# An antibody Fv against a Braunvirinae DNA helicase

## The starting complex

The starting design is an antibody Fv modelled against a DNA helicase from Braunvirinae, possibly just one domain of it. All structures and binding effects described here are computed predictions, not measurements.

Target sequence: MKLICTNVIKDFNDAFNKGSEYNATEFKNDMCLITGDRPHKNHDTFQALKCLDYVVIPGIATFKVTE

Starting design: VH: QVQLVESGGGVVQPGRSLRLSCAASGFFERMPLAHWVRQAPGKGLEWVALIVYNGSNKYYSDSVKGRFTISRDNSKNTLYLQLKSLRPDDTAVYYCVGQSPESVSADNRHWGQGTLVTVSS VL: DIQMTQSPSSLSASIGDRVTITCRASRHIDYDLNWYQHKPGRAPKLLIYESDDLHAGVPSRFSGSGSGTDFTFTISSLQPEDFATYYCQQEFGWKLAFGGGTKVDIK

Computed backbone of the complex, before any changes:
Amino acid sequence: MKLICTNVIKDFNDAFNKGSEYNATEFKNDMCLITGDRPHKNHDTFQALKCLDYVVIPGIATFKVTE
Amino acid sequence: QVQLVESGGGVVQPGRSLRLSCAASGFFERMPLAHWVRQAPGKGLEWVALIVYNGSNKYYSDSVKGRFTISRDNSKNTLYLQLKSLRPDDTAVYYCVGQSPESVSADNRHWGQGTLVTVSS
Amino acid sequence: DIQMTQSPSSLSASIGDRVTITCRASRHIDYDLNWYQHKPGRAPKLLIYESDDLHAGVPSRFSGSGSGTDFTFTISSLQPEDFATYYCQQEFGWKLAFGGGTKVDIK
């Protein structure tokens, strides 16, 4: 599944960039794992939540599914 | 307009139960994460609990774990906090806290006006 | 979990004074720290987010700085409406963590 980043906090600008595409696992129970551009504090995958048309890493970044 | 409106506060005796509600309107009706935060008289803000949008993950502060239950009904755009085995030190103003899914920045996080719970013998 | 140690717990100041409040995180949090103003009977109000970003509509006399573990909040010239309690706040593991608060009273 492909996602586009629409918002990210400045602490995580090394992992996600607004407007860039990212790979994610398919949803399971409205959750997925998103792989960022590079590890941030030794994490390269991030758990995210489906919420309407958004996919959200709480406190870190927001994405939309690319259609 | 974003509005979070708490209700269900009141005066109750120790050992009793109470259910708080938080009605969400506007573009905050679908909160990816929602919280309850409280403030006891003369004390600071204390995080109480959170729930994710699909309800699969719930987390509690140690002070309320085992006594309080957070829940949500997305069809009603409502967040709940069930308070059981209430103690005098649970006396506080209770706030619901959330943000819409468009932004994870704290500047898109909003607070309700609060509802007062008084636990008094 | 993360502890936020806020200092001082209270202070007295006069209108026009420069007020400085500090917040120390128990571990490195980069810029992920916010500052709130809280007045009795009102919801907490966001002033500063991500260490140094001013929330829309907040007067420029409010500022924040710092990164890592040590953060500072400043009111450059205290106004009558600034007598309140101020909190630093951080998000960790989806949870909200608050400092103990700083009550700013009239001298």
């Amino acid at each position: 599944m492909k996602l586009i980043c629409t918002n990210v906090i400045k602490d995580f600008n090394d992992a996600f960039n607004k407007g860039s595409e990212y790979n994610a696992t398919e949803f399971k129970n409205d959750m997925c794992l998103i792989t960022g551009d590079r590890p941030h504090k030794n994490h390269d995958t991030f758990q995210a939540l489906k919420c309407l048309d958004y996919v959200v890493i709480p406190g870190i970044a927001t994405f939309k599914v690319t259609e | 307009q974003v509005q979070l409106v708490e209700s269900g506060g009141g005066v109750v005796q120790p050992g009793r139960s109470l259910r708080l509600s938080c009605a969400a309107s506007g573009f905050f009706e679908r909160m990816p994460l929602a919280h309850w935060v409280r403030q006891a008289p003369g004390k600071g803000l204390e995080w109480v609990a959170l729930i994710v949008y699909n309800g699969s993950n719930k987390y509690y502060s140690d002070s309320v774990k085992g006594r309080f239950t957070i829940s949500r009904d997305n069809s009603k755009n409502t967040l709940y906090l069930q308070l059981k085995s209430l103690r005098p030190d649970d006396t506080a103003v209770y706030y619901c806290v959330g943000q819409s899914p468009e932004s994870v920045s704290a500047d898109n996080r909003h607070w309700g006006q609060g509802t007062l719970v008084t636990v008094s013998s | 979990d993360i502890q936020m140690t806020q200092s001082p717990s209270s202070l007295s100041a006069s209108i026009g004074d420069r007020v400085t409040i500090t917040c120390r995180a128990s571990r490195h949090i980069d810029y992920d720290l916010n500052w709130y103003q809280h007045k009795p009977g009102r919801a907490p109000k966001l002033l500063i987010y991500e260490s140094d970003d001013l929330h829309a509509g907040v007067p420029s006399r409010f500022s924040g700085s710092g990164s890592g573990t040590d953060f500072t909040f400043t009111i450059s010239s205290l106004q009558p409406e600034d007598f309140a309690t101020y909190y630093c706040q951080q998000e960790f593991g989806w949870k909200l963590a608050f400092g103990g608060g700083t009550k700013v009273d009239i001298k």

Residues are numbered sequentially along each chain, not by an antibody scheme. Heavy-chain CDR-H1 and CDR-H2 lie on a largely nonpolar surface that includes target Leu49, Cys51, Leu52, Val56 and Pro58. CDR-H3 reaches target Asn7 and the stretch from Gly59 to Thr62. The light chain presents acidic side chains to the loop carrying target Lys10 and Asp11, while its Trp94 rests on target Pro58.

Each step is built on, and compared with, the best design so far, called the reference. Replacements come in pairs, so the share of each in an outcome remains an inference.

## The heavy-chain loops and the light-chain edge

Step 1 is heavy-chain L33M/P101V, which I read as a large predicted loss for binding. In the reference, Leu33 packs on target Pro58, and Pro101 lies against target Cys51 and Tyr54 while its backbone hydrogen-bonds to target Thr62. The variant cannot be placed with confidence, so its contacts are unknown. Giving up proline's ring may loosen CDR-H3, and methionine may fit less snugly than leucine. The pair is dropped.

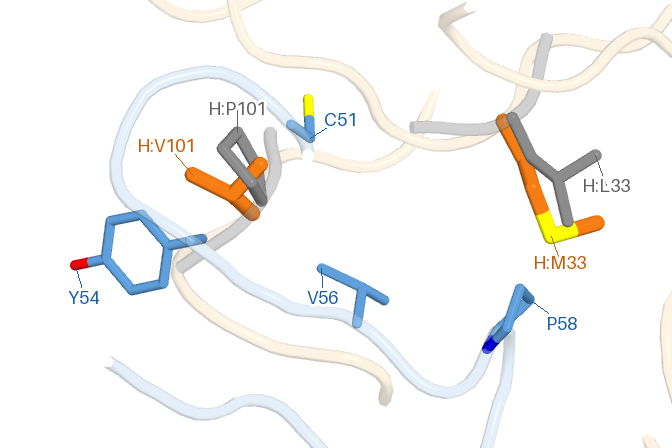
Heavy-chain P101V/L33M near target Cys51, Tyr54, Val56 and Pro58, with old side chains in gray, new ones in orange and target residues in blue. In every panel, a dashed line is a polar contact in that particular model; the description keeps to bonds found in a majority of the models.

Step 2, heavy-chain R30K/S103R, is predicted to be strongly unfavorable for binding. Arg30 originally packs against target Leu52, and Ser103 hydrogen-bonds to target Asn7. No reliable pose emerges for the variant. Lysine keeps the charge but lacks arginine's flat guanidinium group, and an arginine may be too bulky for the place serine occupies. The reference stands.

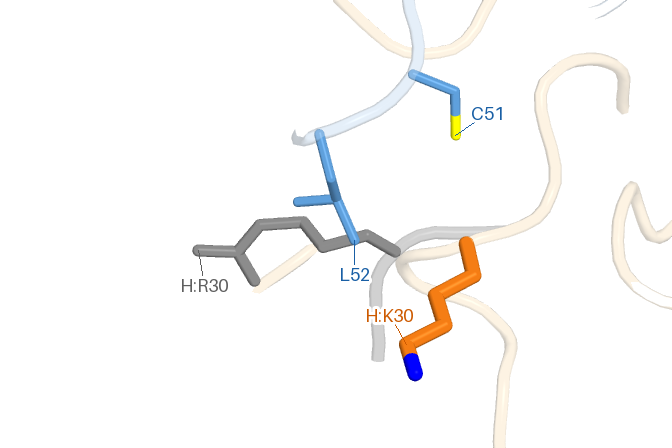
Heavy-chain R30K beside target Cys51 and Leu52.

In step 3, with heavy-chain E102Q and light-chain H28W in place, the binder is predicted to underperform the reference by far. Glu102 had packed on target Tyr54, while His28 only grazed target Lys41. The variant's position on the target is uncertain, and those modest contacts do not explain so large a drop. Neither replacement is kept.

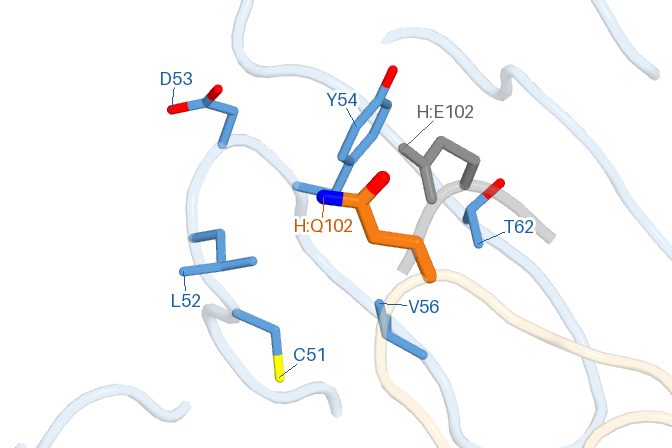
Heavy-chain E102Q with target Cys51, Leu52, Asp53, Tyr54, Val56 and Thr62.

Step 4 combines heavy-chain S56R with light-chain E50D, and predicted affinity goes down sharply. Ser56 merely brushes target Met31, but Glu50 packs on target Ile9 and Lys10 and hydrogen-bonds with Lys10, including its backbone. The model finds no dependable arrangement for the variant. Aspartate, one methylene shorter, may not reach that backbone, though the bulky arginine could also be responsible. Both are discarded.

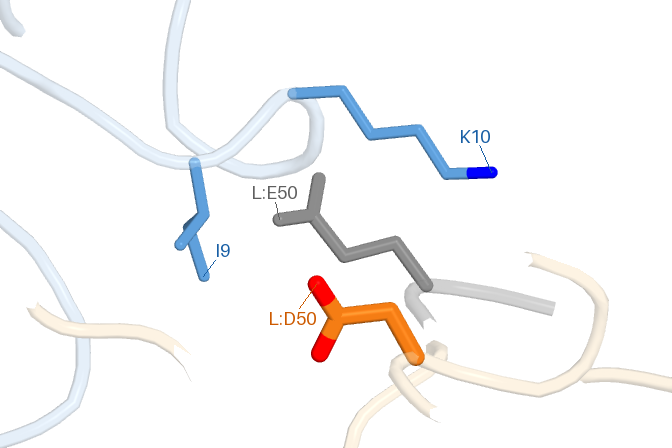
Light-chain E50D next to target Ile9 and Lys10.

## CDR-H3 and the surrounding loops

Step 5 brings heavy-chain V104P and light-chain Y31S, which in terms of predicted binding make the binder superior to the reference. Val104 packed on target Gly59, Ile60 and Ala61, and its backbone hydrogen-bonded to target Asn7. Pro104 loses that bond but keeps the packing and extends it to target Asn7, Val8 and Ile9, while the backbone of heavy-chain Glu102 now bonds to Asn7. Ser31 gives up tyrosine's packing on target Lys10 and retains the backbone hydrogen bond to target Asp11. A compact, rigid ring plausibly suits this spot between two target segments. The variant becomes the reference.

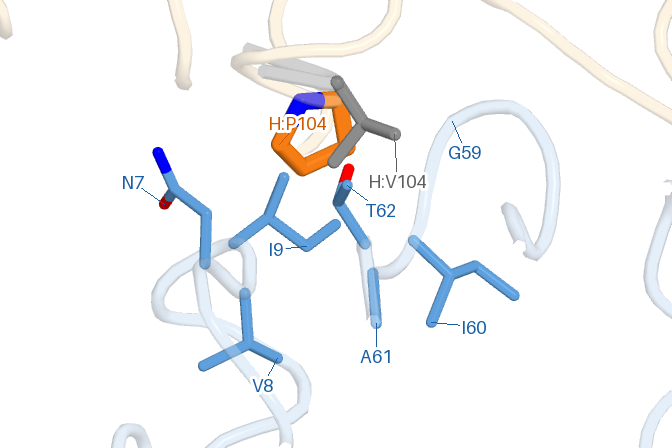
Heavy-chain V104P among target Asn7 to Ile9 and Gly59 to Thr62.

Step 6 is heavy-chain V52I/S105D, a form predicted to perform far worse against the target than the reference. Ile52 packs on target Leu49 as valine did, and Asp105 skims target Ile9 as serine did. Farther away, light-chain Glu50 loses its hydrogen bond to the backbone of target Lys10. The added bulk or charge may nudge the binder out of register, but the local contacts give no clear cause. The pair is set aside.

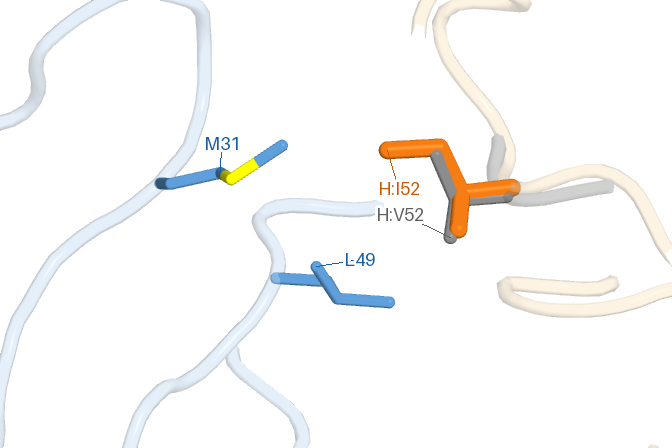
Heavy-chain V52I near target Met31 and Leu49.

Step 7 pairs heavy-chain P104N with light-chain W94P, and to my eye the prediction is a heavy loss for binding. The variant has no trustworthy pose. Polar, more flexible asparagine displaces the proline that spanned the target segments around Val8 and Ile60. Trp94, which in this reference covers target Gln47, Leu49 and Pro58, shrinks to a small ring. Either change could remove important packing, and neither is carried forward.

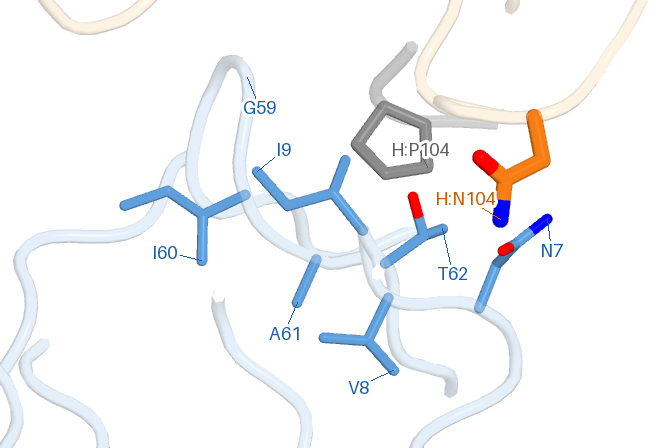
Heavy-chain P104N, with the variant laid onto the earlier design's pose, among target Asn7 to Ile9 and Gly59 to Thr62.

Step 8, light-chain S31N/W94F, is computed to be highly unfavorable for binding. Ser31 had a backbone hydrogen bond to target Asp11, and Trp94 lay across target Gln47, Leu49 and Pro58. Again the complex cannot be modelled confidently. Since both tyrosine and serine fit at position 31, I suspect that phenylalanine covers too little of the tryptophan's patch, although the asparagine is not cleared. The reference is unchanged.

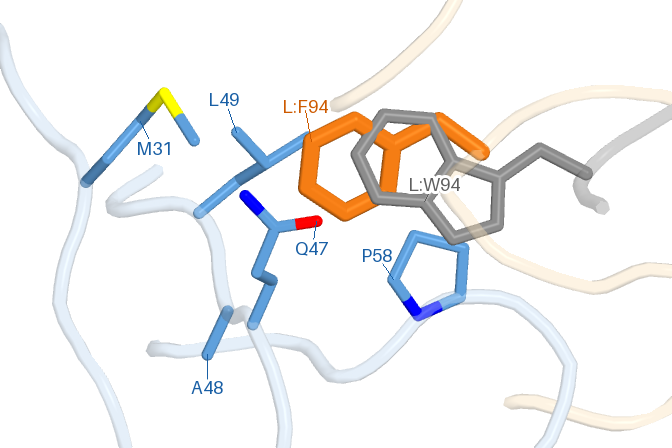
Light-chain W94F with target Met31, Gln47, Ala48, Leu49 and Pro58.

## CDR-H2, CDR-H1 and the acidic light-chain loops

In step 9, with heavy-chain Y53H and light-chain D30G in place, the binder is predicted to outperform the reference. His53 keeps tyrosine's contact with target Cys51 and lets go of target Leu52. Light-chain Asp30 formed a salt bridge with target Lys41 but also pressed against the like-charged target Asp11, whereas glycine hardly touches either. Relief of that repulsion may outweigh the lost bridge. The explanation is incomplete, because light-chain Asp32 now has its own charge close to Asp11 and loses its backbone hydrogen bond to it. Both replacements enter the reference.

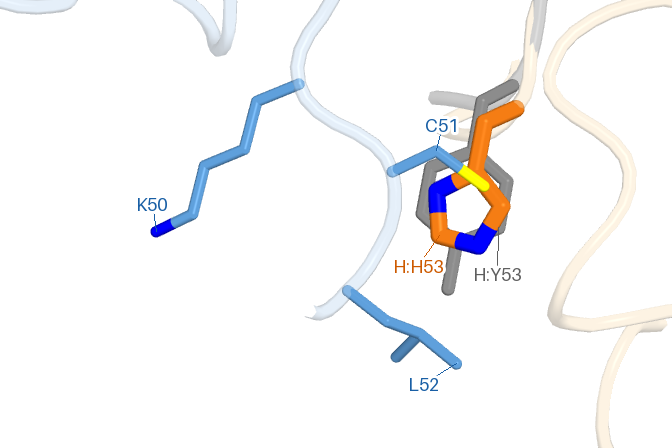
Heavy-chain Y53H beside target Lys50, Cys51 and Leu52.

Step 10 is heavy-chain S56R/A106F, and predicted affinity falls steeply. Ser56 only grazed target Asn29 and Met31, while Arg56 packs on Asn29 and hydrogen-bonds to it. Ala106 had no steady contact, and Phe106 just reaches target Asn7. Heavy-chain Glu102 gains packing on target Tyr54, but hydrogen bonds vanish between heavy-chain Asn54 and target Asp30, the Pro101 backbone and target Thr62, and the Glu102 backbone and target Asn7. The larger side chains seem to gain peripheral contacts by disturbing central ones. They are not retained.

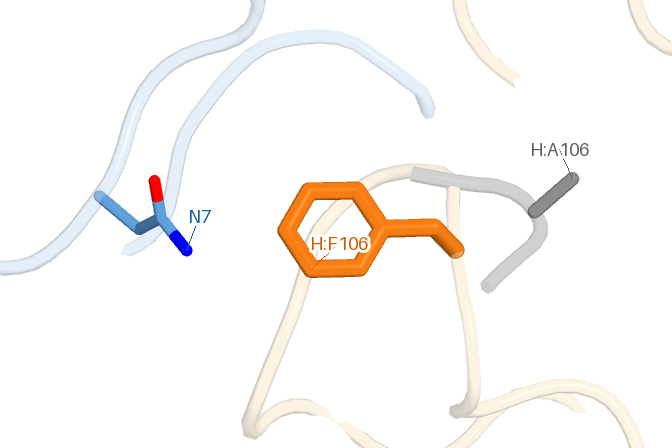
Heavy-chain A106F near target Asn7.

Step 11 introduces heavy-chain H53V and light-chain E50Y, which are expected to make the binder far inferior to the reference in binding the target. Val53 still packs on target Cys51. Tyr50 keeps the packing on target Ile9 and Lys10 and adds target Asp11, but its hydrogen bonds go to Asp11 instead of Lys10. Light-chain Asp32 is no longer close to that like charge, yet heavy-chain Asn54 loses its bond to target Asp30 and light-chain Trp94 leaves target Leu49. Together with step 4, this suggests that position 50 needs both glutamate's reach and its charge. The reference stays.

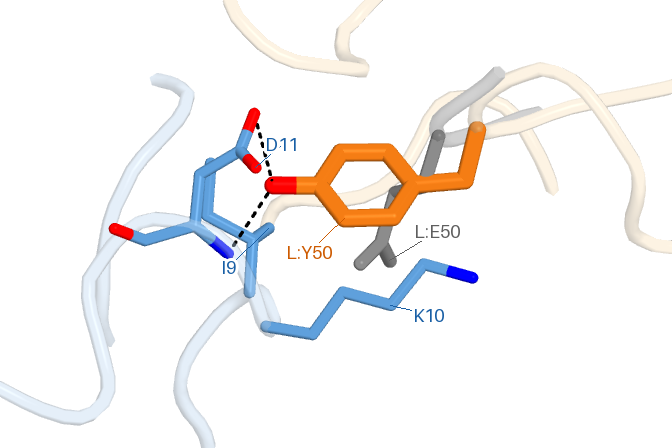
Light-chain E50Y with target Ile9, Lys10 and Asp11.

In step 12, the form with heavy-chain P32R and light-chain D52V is predicted to perform much worse against the target than the reference. Pro32 sat on target Cys51 and Val56, and Asp52 made a salt bridge with target Lys10. No convincing pose is found for the variant. A long, charged arginine is probably a poor match for that nonpolar patch, and valine cannot form the salt bridge. The pair is dropped.

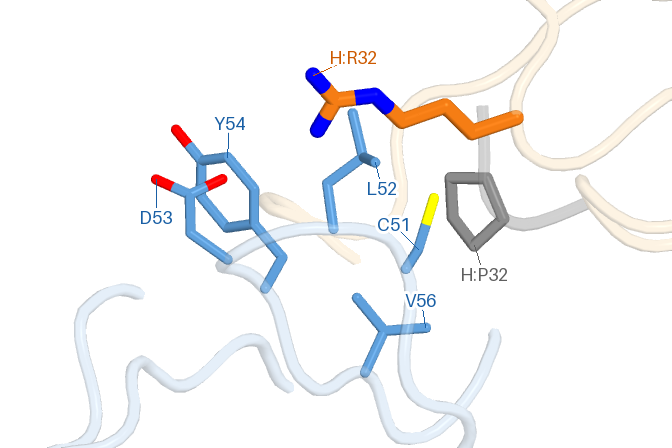
Heavy-chain P32R, with the variant laid onto the earlier design's pose, near target Cys51 to Tyr54 and Val56.

## CDR-L1 and neighbouring contacts

Step 13 is light-chain S31E/F92H, and as I see the prediction, it is a non-event for binding. In this reference Ser31 only brushes target Lys10 and Asp11. Glu31 packs on Lys10 but brings its negative charge near Asp11, and the two effects may cancel. Neither phenylalanine nor histidine at position 92 touches the target steadily. The reference is kept.

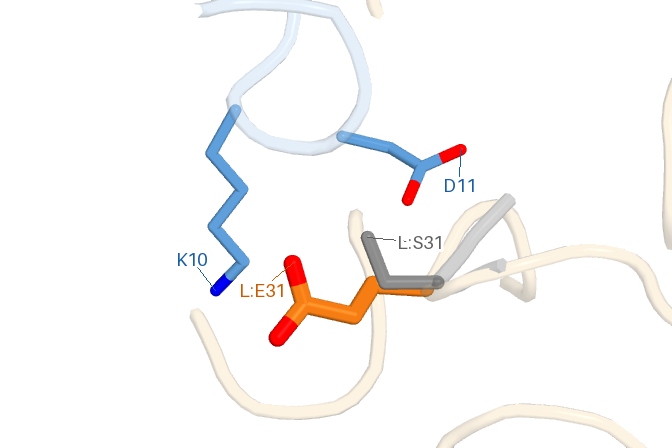
Light-chain S31E near target Lys10 and Asp11.

Step 14, heavy-chain L33P with light-chain I29V, is modelled as very unfavorable for binding. Leu33 packed on target Pro58, whereas Pro33 has no lasting contact. Ile29 lightly touched target Asp11 and Lys41, and Val29 grazes only Asp11. Heavy-chain Pro101 also loses its backbone bond to target Thr62, a cost that easing the repulsion between light-chain Asp32 and Asp11 apparently does not repay. As in step 1, leucine's fit at position 33 may be hard to reproduce. Neither replacement is adopted.

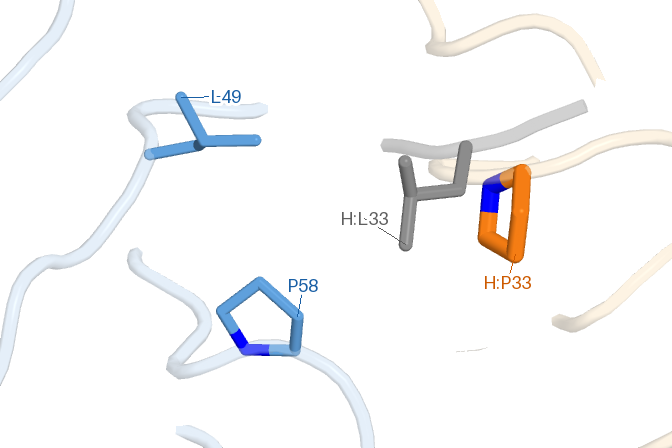
Heavy-chain L33P with target Leu49 and Pro58.

In step 15, with heavy-chain S56A and light-chain I29Y in place, the binder is predicted to roughly match the reference. Ala56 gives up serine's faint contacts with target Asn29 and Met31. Tyr29 trades isoleucine's light touch on target Asp11 and Lys41 for packing on target His43. Heavy-chain His53 gains packing on target Asp30 and a hydrogen bond to the backbone of target Lys50, and light-chain His28 packs on Lys41. These extra contacts bring no evident benefit, so the reference remains.

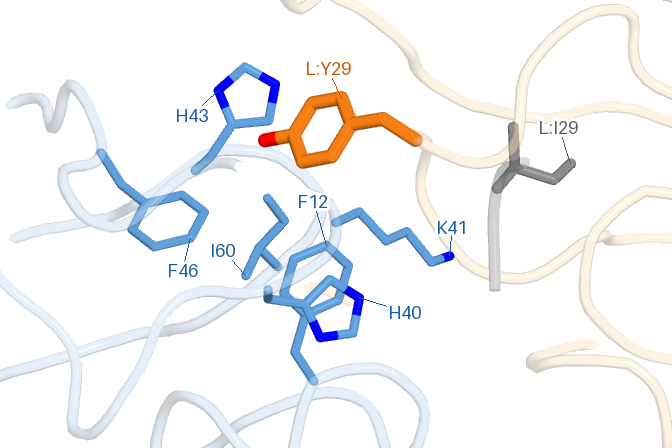
Light-chain I29Y, with the old binder laid onto the new pose, near target Phe12, His40, Lys41, His43, Phe46 and Ile60.

Step 16 joins heavy-chain N57Y with light-chain D53E, and predicted affinity stays about the same. Tyr57 packs on target Met31 as asparagine did, and Glu53 preserves aspartate's salt bridge with target Lys10. The flexible lysine can presumably meet an acid of either length. The pair is not carried forward.

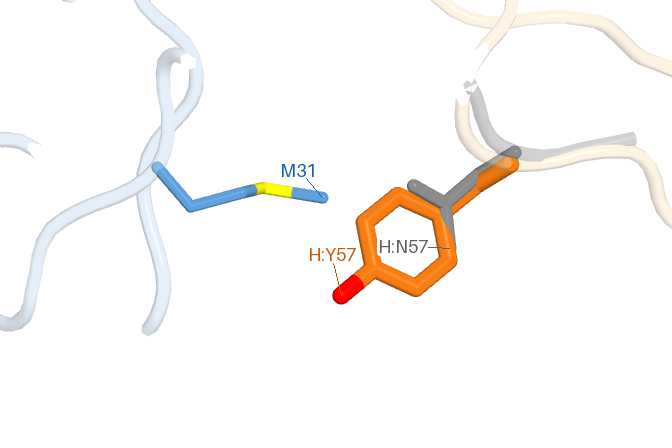
Heavy-chain N57Y beside target Met31.

## The resulting complex

The best design is the reference from step 9, carrying heavy-chain Y53H/V104P and light-chain D30G/Y31S. It is predicted to bind far better than the start, and its modelled interface is confident.

Final design: VH: QVQLVESGGGVVQPGRSLRLSCAASGFFERMPLAHWVRQAPGKGLEWVALIVHNGSNKYYSDSVKGRFTISRDNSKNTLYLQLKSLRPDDTAVYYCVGQSPESPSADNRHWGQGTLVTVSS VL: DIQMTQSPSSLSASIGDRVTITCRASRHIGSDLNWYQHKPGRAPKLLIYESDDLHAGVPSRFSGSGSGTDFTFTISSLQPEDFATYYCQQEFGWKLAFGGGTKVDIK

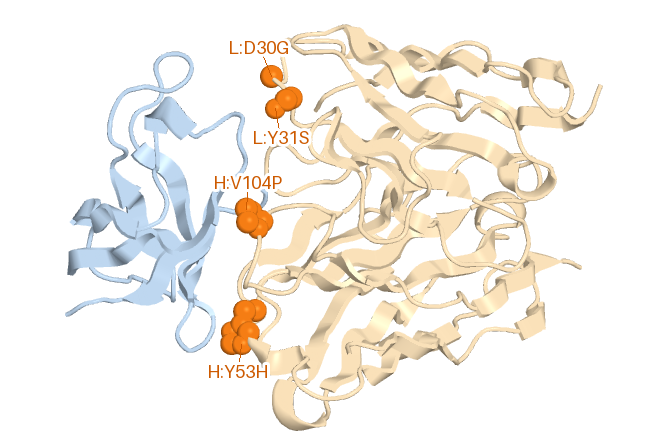
The whole final complex, with the target in pale blue, the binder in pale orange and the side chains that differ from the start as orange spheres.

## What this target wants from a binder

The predictions favor compact nonpolar side chains in the heavy-chain loops: Pro32 on target Cys51 and Val56, Leu33 on Pro58, Val52 on Leu49, and Pro104 between the Asn7 to Ile9 and Gly59 to Ala61 segments. They also favor a broad tryptophan at light-chain 94, and a histidine ring at heavy-chain 53 against target Cys51. Around this packing, the best model holds hydrogen bonds from heavy-chain Arg30 to target Tyr54, Asn54 to target Asn29 and Asp30, and the backbones of Pro101 and Glu102 to target Thr62 and Asn7.

Target Lys10 appears to want acidic partners: glutamate at light-chain 50, aspartate at 52, and either acid at 53. Beside target Asp11, glycine at light-chain 30 accompanies better predicted binding than aspartate. Light-chain 31 and 92 and heavy-chain 57 tolerate some variation.

The predictions argue against arginine at heavy-chain 32, 56 or 103, against shrinking light-chain Glu50 or Trp94, and against bulk that adds rim contacts at the expense of central hydrogen bonds. Because every replacement was tested with a partner, these preferences at single positions remain inferences.